# Fitting a minibinder to a sheet and a proline-rich tail

The target, a transporter from Eubacteriales or possibly one domain of it, poses a problem of mixed chemistry. Its β-strands carry aromatic side chains, arginines lie among and beside them, and a proline-rich N-terminal tail runs nearby. A binder must cover nonpolar surface while finding partners for the charges and backbone groups that it takes away from water.

Target sequence: MFFYNNQLPPGPPPSYIPKKSKGPELKAIDPGAIRFCRYKFTYIWLENGRSFWVWLIFVGRNSIAGYKWIRGRWRFWGTDIRNIDSFYC

Starting minibinder, 89 residues: DEEIKEFVDELRKLVNKAEKDVNGEPDDNPELPNMKFDLEKIKALKEFIDEFFASLPRKNIKSKKDRKRFKKELKKLQKRIKKIIKKAQ

All the structures and binding changes described here are computed predictions, and none has been measured.

The binder meets the target with helix 1, helix 2 and the loop between them. Each mutant carries one edit to the parent sequence, meaning the best design so far, and only a mutant that is predicted to improve on it becomes the new parent.

## Helix 1 and the target's turn

The first mutant carries E3M. Near the start of helix 1, the binder's E3 rests against the turn formed by target G60, R61 and N62. It hydrogen-bonds to the backbone of target R61, N62 and S63, and to the side chains of N62 and S63.

E3M is predicted to destabilize the complex, so the parent sequence stays. The mutant has no reliable modelled placement, which leaves its contacts unknown. A likely reason for the loss is that methionine, though similar in length to glutamate, has no carboxylate to accept hydrogen bonds from the turn.

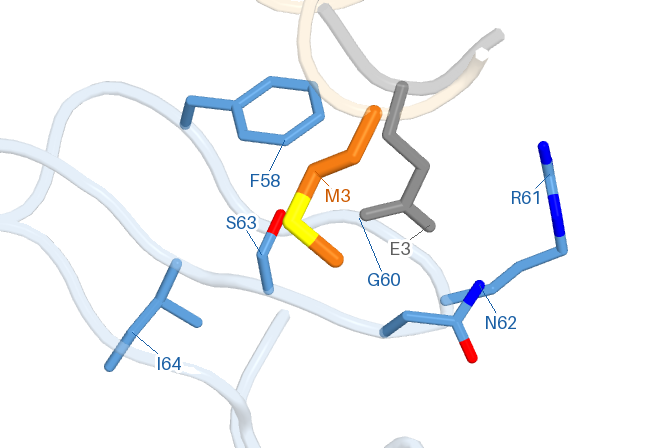
E3M is laid onto the parent's pose near target G60, R61, N62 and S63, with the old side chain gray, the new one orange and the target's residues blue. The close-ups each come from a single predicted structure, whose polar contacts are dashed; some don't hold up in repeat predictions, and the text doesn't count them.

E3S replaces the same glutamate, with its hydrogen bonds to the turn, by a small polar residue. Predicted affinity after E3S stands below that of the parent sequence. The bound arrangement is again uncertain, but polarity alone seems insufficient: a short, neutral hydroxyl is a poor substitute for two oxygens sharing a negative charge.

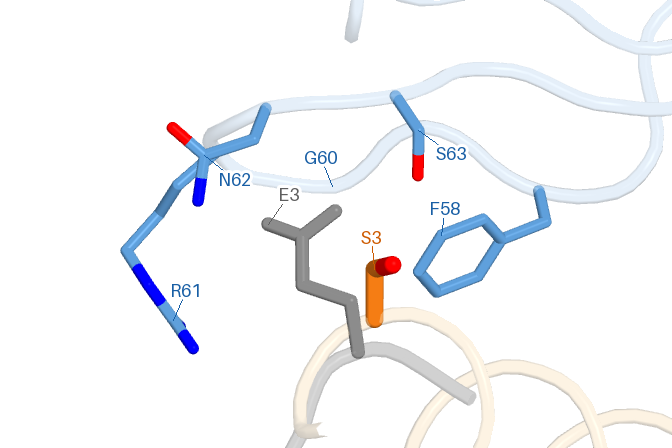
E3S is overlaid on the parent's pose beside target G60, R61, N62 and S63.

## Helix 2 and the connecting loop

F48G removes a side chain from helix 2, where the binder's F48 lies against target strand residues I57, G66, Y67 and F76. What this mutant does to modelled binding is reduce it. No dependable structure emerges. Glycine would presumably leave the nonpolar patch uncovered, and its flexible backbone may also loosen the helix.

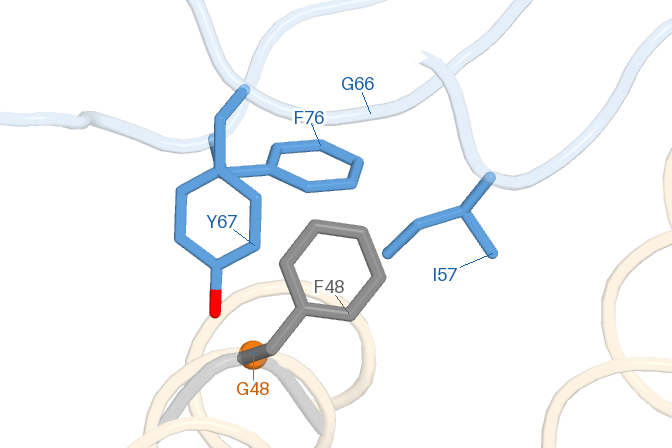
F48G is placed on the parent's pose with target I57, G66, Y67 and F76.

F48H offers that same patch an imidazole instead of a phenyl ring. With F48H in place, binding is predicted to be weaker than for the parent sequence. Where the histidine settles is unclear. It is smaller and more polar than phenylalanine, so the two edits at this position together suggest a need for a large hydrophobic surface, which aromaticity alone does not supply.

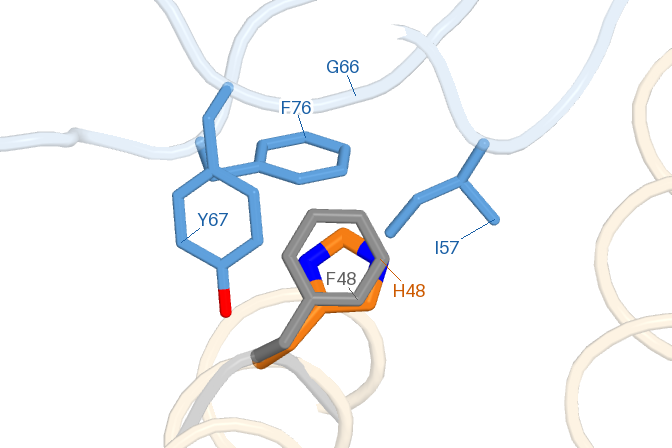
F48H is superimposed on the parent's pose among target I57, G66, Y67 and F76.

M35Q changes the binder's loop, where M35 touches L8 of the target's tail. Once the binder acquires M35Q, the complex is expected to be more stable, and this mutant becomes the parent sequence.

Q35 lies against target P10, and the binder's K41 gains a hydrogen bond to the backbone of target P9. Glutamine keeps roughly the reach of methionine but tolerates water better, which may let the loop and the tail settle together differently. Notice that the new hydrogen bond belongs to a residue that is itself unchanged.

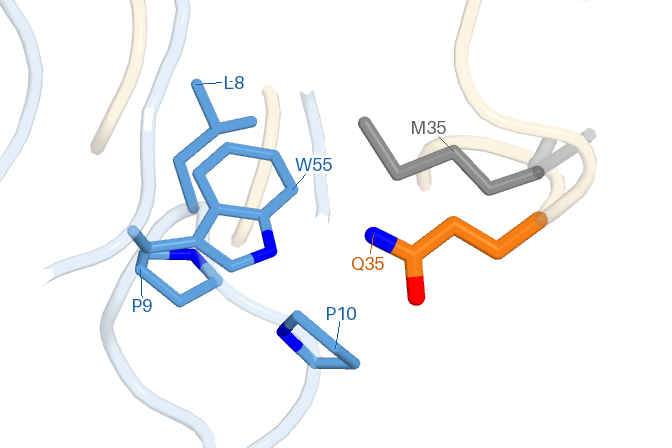
M35Q is shown with target L8, P9, P10 and W55.

E51W puts a large aromatic ring on helix 2, where the binder's E51 leans on target F76. When E51W is introduced into the parent sequence, predicted binding is weakened. The mutant cannot be positioned with confidence. An aromatic neighbor does not guarantee useful stacking: the indole may be too bulky here, or the lost negative charge may matter on an arginine-rich surface.

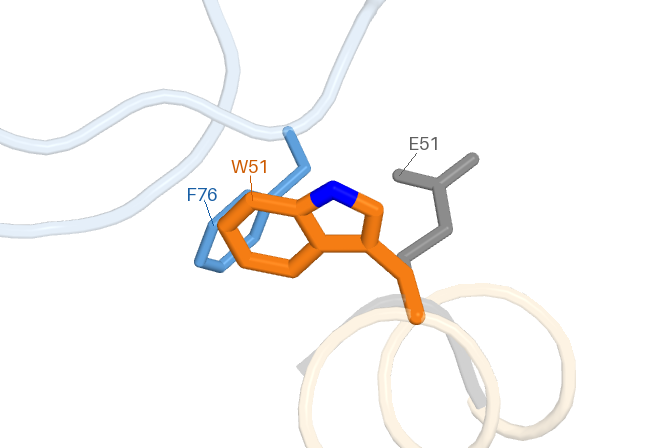
E51W is laid onto the parent's pose next to target F76.

L32G strips the side chain from a binder loop residue that only grazes target Y39. The edit destabilizes the modelled complex and yields no trustworthy geometry. So slight a contact does not explain the result, although glycine could make the loop more mobile and costlier to hold in place.

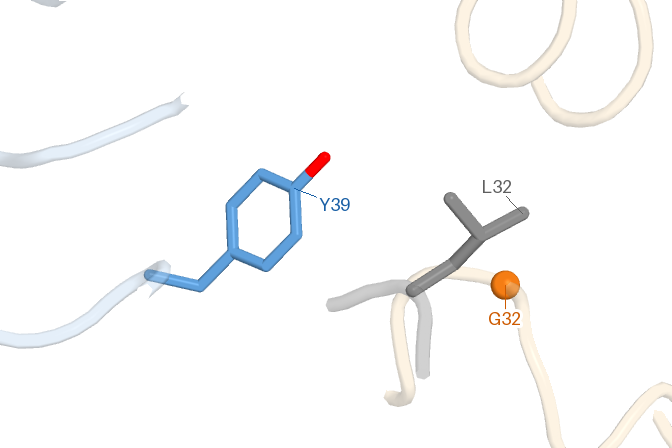
L32G is overlaid on the parent's pose near target Y39.

F37Q puts an amide in place of the binder's F37, a loop residue that sits against target L8. Computed affinity after F37Q stands below that of the parent sequence. The new contacts are unresolved, but the ring probably gives L8 a nonpolar cover that glutamine cannot. The same amino acid can thus have opposite effects at binder positions 35 and 37.

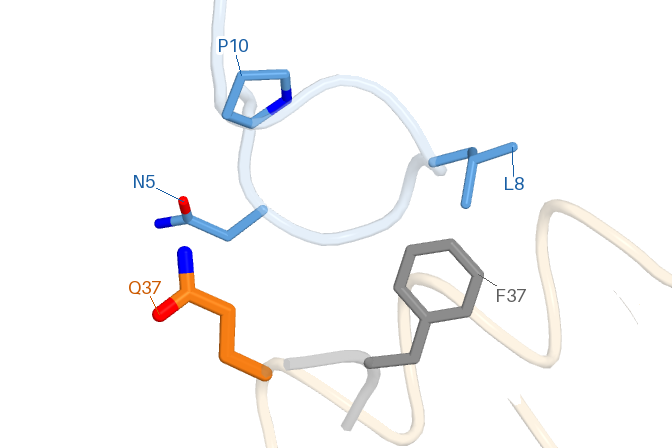
F37Q is set on the parent's pose with target N5, L8 and P10.

E31K reverses a charge in the binder's loop, where E31 forms a salt bridge with target R38. Its predicted effect is to reduce binding relative to the parent sequence. With no firm structure to inspect, the simplest inference is electrostatic: lysine removes an attraction and brings a positive charge close to the arginine.

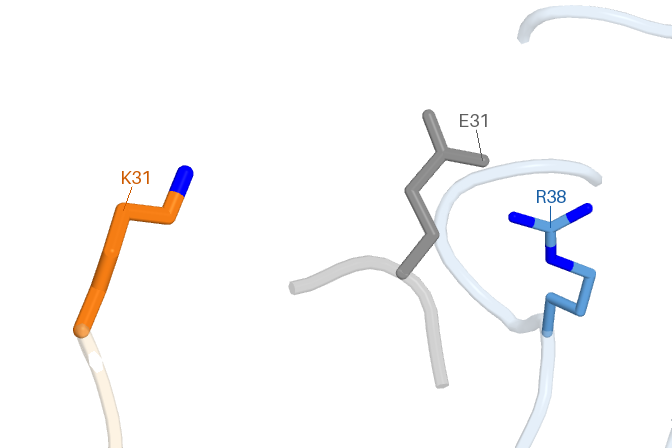
E31K is superimposed on the parent's pose beside target R38.

## Around the target's turn and aromatic face

E3L returns to helix 1, in a parent sequence whose only edit is M35Q. Here the binder's E3 still lies along the turn, bonding to the backbone of target R61, N62 and S63 and to the S63 side chain. With E3L in place, predicted binding is far weaker. The mutant finds no convincing placement. Like methionine, leucine would probably screen the turn's polar groups from water without satisfying them.

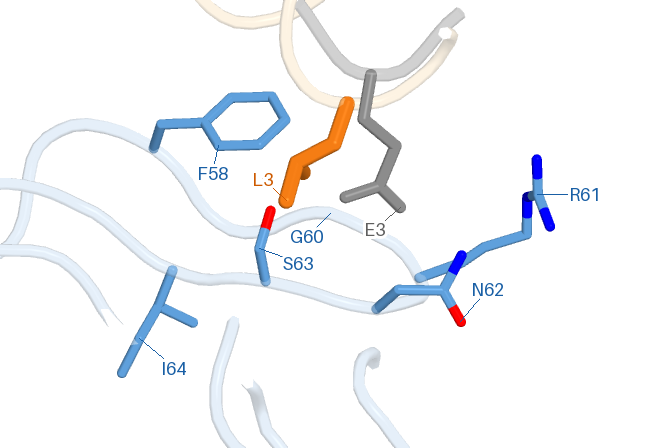
E3L is laid onto the parent's pose near target F58, G60, R61, N62 and S63.

E10I edits helix 1 where the binder's E10 makes a salt bridge with target R38 and a hydrogen bond with target Y39. If the binder acquires E10I, the complex is expected to be much less stable. Its geometry is doubtful, but isoleucine can make neither polar interaction, which plausibly accounts for the loss.

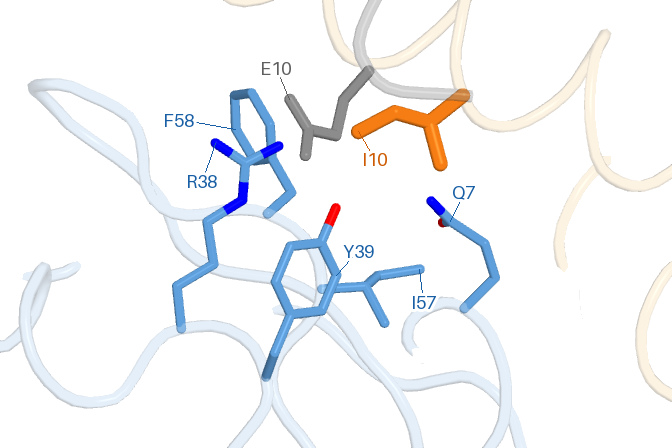
E10I is shown with target Q7, R38, Y39, I57 and F58.

P33W exchanges a proline of the binder's loop, in contact with target Y39, for tryptophan. When P33W enters the parent sequence, modelled binding is greatly weakened. No clear binding mode results. Proline restricts the backbone and occupies little room, so the edit may both reshape the loop and crowd the tyrosine.

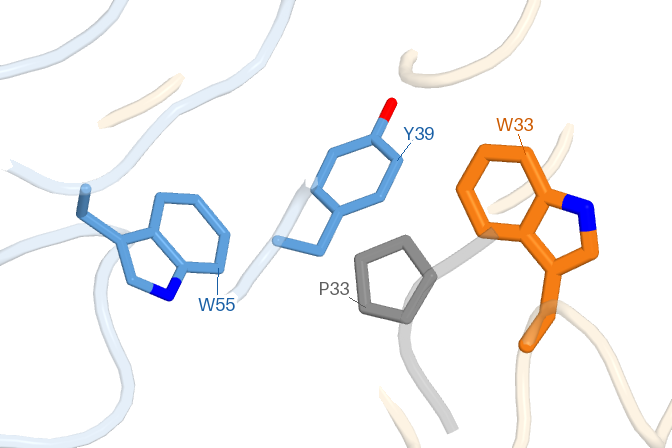
P33W is overlaid on the parent's pose with target Y39 and W55.

L45R introduces a charge on helix 2, where the binder's L45 just brushes target L8. The edit is predicted to destabilize the complex severely. The mutant's position is uncertain, and the old contact is too faint to explain so large an effect. Leucine may support the binder's own packing, or arginine may be poorly tolerated in these nonpolar surroundings.

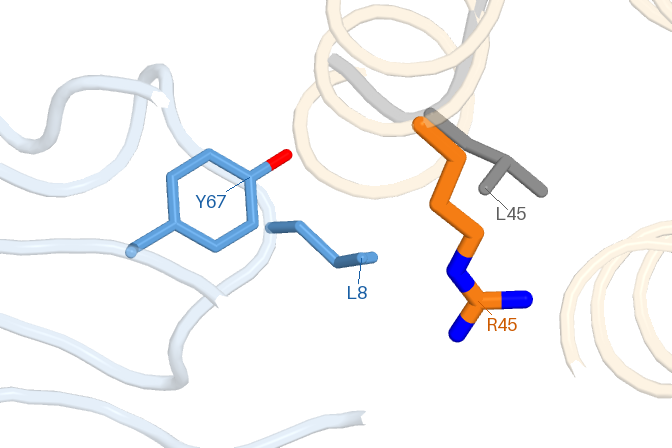
L45R is placed on the parent's pose near target L8 and Y67.

E6W enlarges the binder's E6, which in this parent rests on target F58 from helix 1. What the mutant does to computed binding is reduce it sharply. Its contacts cannot be assigned reliably. As at binder position 51, tryptophan may lack room beside the phenylalanine, and losing an acid near target R61 could add to the cost.

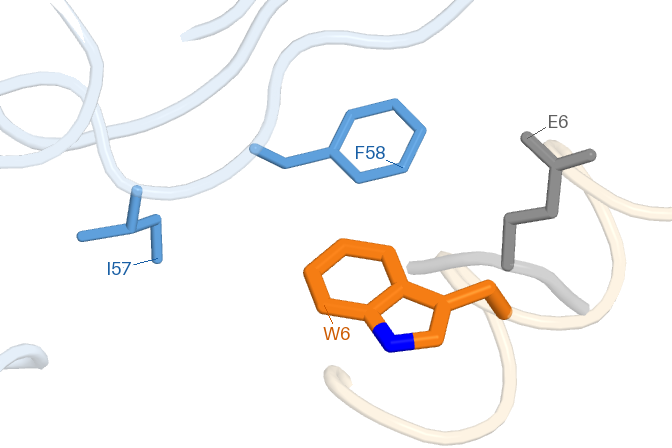
E6W is shown beside target I57 and F58.

L14F changes the binder's L14, a helix 1 residue nestled against target Y39 and I57. With L14F in place, binding is predicted to be much weaker than for the parent sequence. There is no secure picture of the new complex. Both side chains are hydrophobic, so the likely difficulty is the shape of the larger, rigid ring.

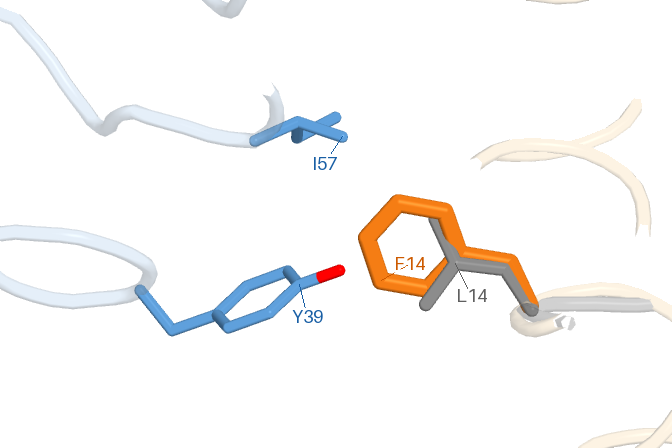
L14F is superimposed on the parent's pose with target Y39 and I57.

E3S now appears alongside Q35, again removing the binder carboxylate that bonds to the backbone of target R61, N62 and S63. Assuming this parent acquires E3S, the modelled complex will be far less stable. The serine's contacts remain uncertain, but the altered loop evidently does not make up for losing the acid.

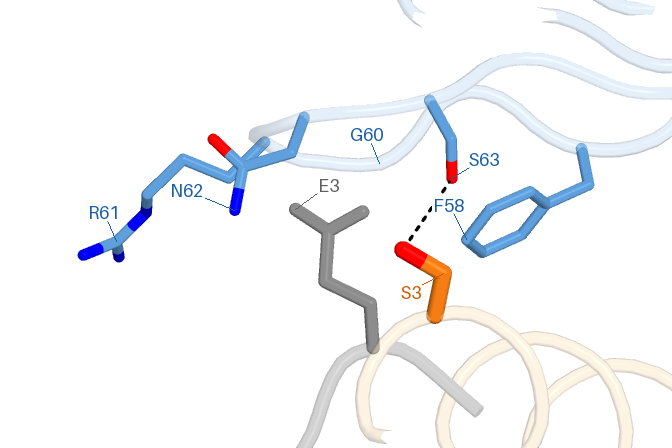
E3S is shown with target F58, G60, R61, N62 and S63.

## The tail–sheet junction and the turn

A44L lengthens a side chain on helix 2. The binder's A44 touches target Q7 and L8, and its backbone hydrogen-bonds to target Y67. When A44L is introduced, predicted binding is greatly improved, and the parent sequence now carries M35Q and A44L.

L44 keeps the backbone hydrogen bond and fits against target P9, Y67 and W74. It probably fills a hydrophobic space between tail and sheet that alanine cannot reach. The interface also shifts elsewhere. Binder E3 gains contact with target F58, binder L14 leaves target Y39 and I57 for Q7, and binder P33 trades target Y39 for Y4. Some of the benefit may come from this wider rearrangement.

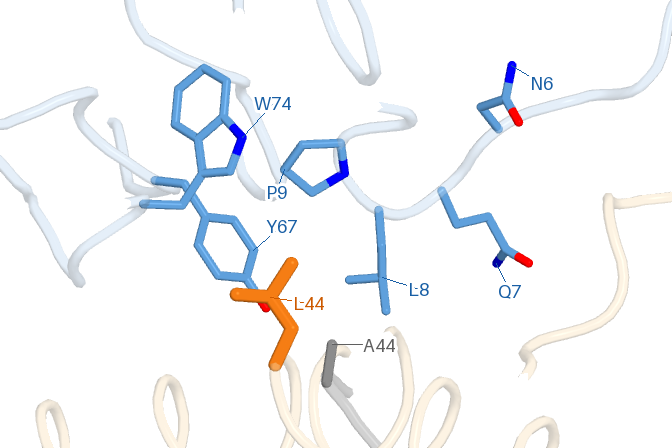
A44L is shown among target Q7, L8, P9, Y67 and W74.

E3D shortens the binder's acid by one methylene. In this parent, E3 touches target F58, G60, R61 and N62, with hydrogen bonds to the backbone from R61 to S63 and to the N62 and S63 side chains. Predicted affinity after E3D stands above that of the parent sequence, so the edit is carried forward.

D3 retains the backbone hydrogen bonds and the bond to the target's S63 side chain, but gives up the packing and side-chain bond with N62. Binder P33 also loses target Y4, and binder K41 loses target P10. These losses do not explain an improvement. Aspartate may present the necessary carboxylate with better geometry, or with less flexibility to surrender on binding.

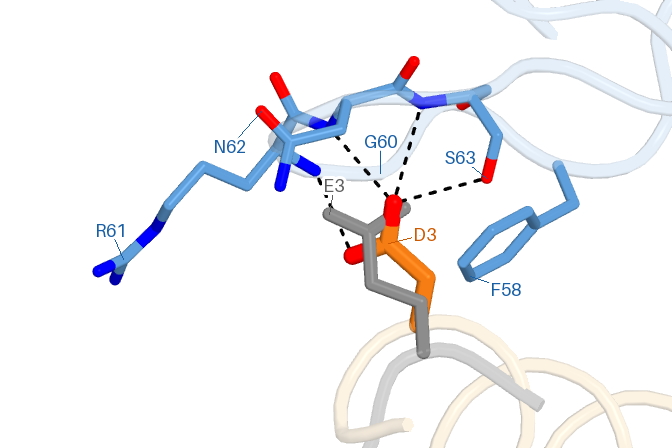
E3D is shown with target F58, G60, R61, N62 and S63.

L44I swaps in an isomer for the binder leucine that contacts target P9, Y67 and W74. This edit strongly destabilizes the predicted complex, and the parent sequence keeps L44.

I44 touches only target Y67 and no longer makes the backbone hydrogen bond. Binder K17 loses its contact with target Q7, and binder Q35 loses hydrogen bonds to the backbone of target N5 and Q7. Isoleucine branches at the β-carbon, closer to the helix than leucine does, so it probably puts its bulk where it cannot bridge tail and sheet.

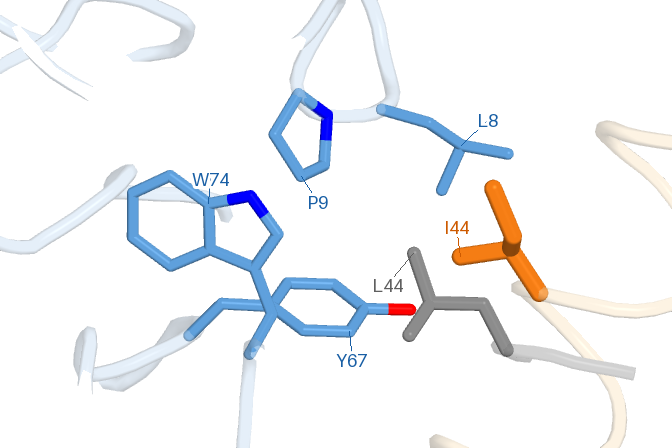
L44I is shown beside target L8, P9, Y67 and W74.

## The interface as a whole

The best design combines E3D, M35Q and A44L. It is predicted to bind far better than the starting design, and its interface is modelled with confidence.

Final sequence: DEDIKEFVDELRKLVNKAEKDVNGEPDDNPELPNQKFDLEKIKLLKEFIDEFFASLPRKNIKSKKDRKRFKKELKKLQKRIKKIIKKAQ

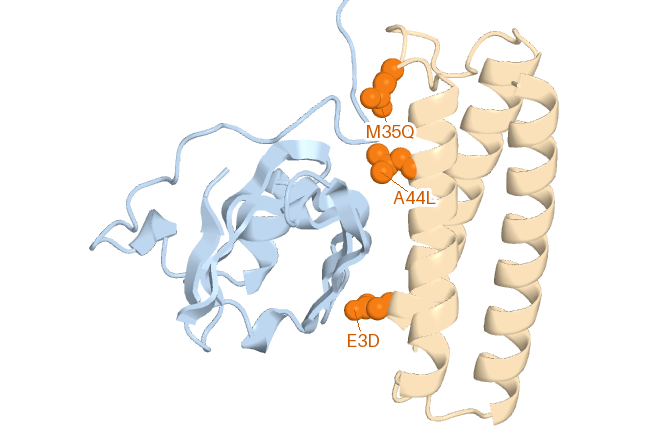
The whole final complex is shown with the target pale blue, the binder pale orange and the side chains that differ from the start as orange spheres.

At the target's turn, the predictions favor a carboxylate from binder position 3, with aspartate ahead of glutamate. Over the sheet they favor phenylalanine at binder position 48, and between sheet and tail they favor leucine at 44. Along the tail they favor phenylalanine at binder position 37 and glutamine at 35, which in the final model hydrogen-bonds to the backbone of target N5, Q7 and L8.

Acids suit the surrounding surface. In the final model, binder E10 bonds to target Y39, while binder E47 and E51 pair with target R73 and R75, respectively. Binder F7 and F52 add aromatic contact with target F76, although no mutant tests these two or E47. Binder E6, L14, E31, L32, P33 and L45 are each preferred to the single replacement tried.

The predictions argue against methionine, leucine or serine at binder position 3, against smaller or more polar replacements for F37 and F48, and against isoleucine at 44. They also disfavor removing the acids at 10 and 31, placing glycine at 32 or arginine at 45, and adding bulky rings at 6, 14, 33 or 51. In these models, the target wants a carboxylate at its turn, hydrogen-bond partners for the backbone of its tail, and hydrophobic side chains shaped to fit the surface between them.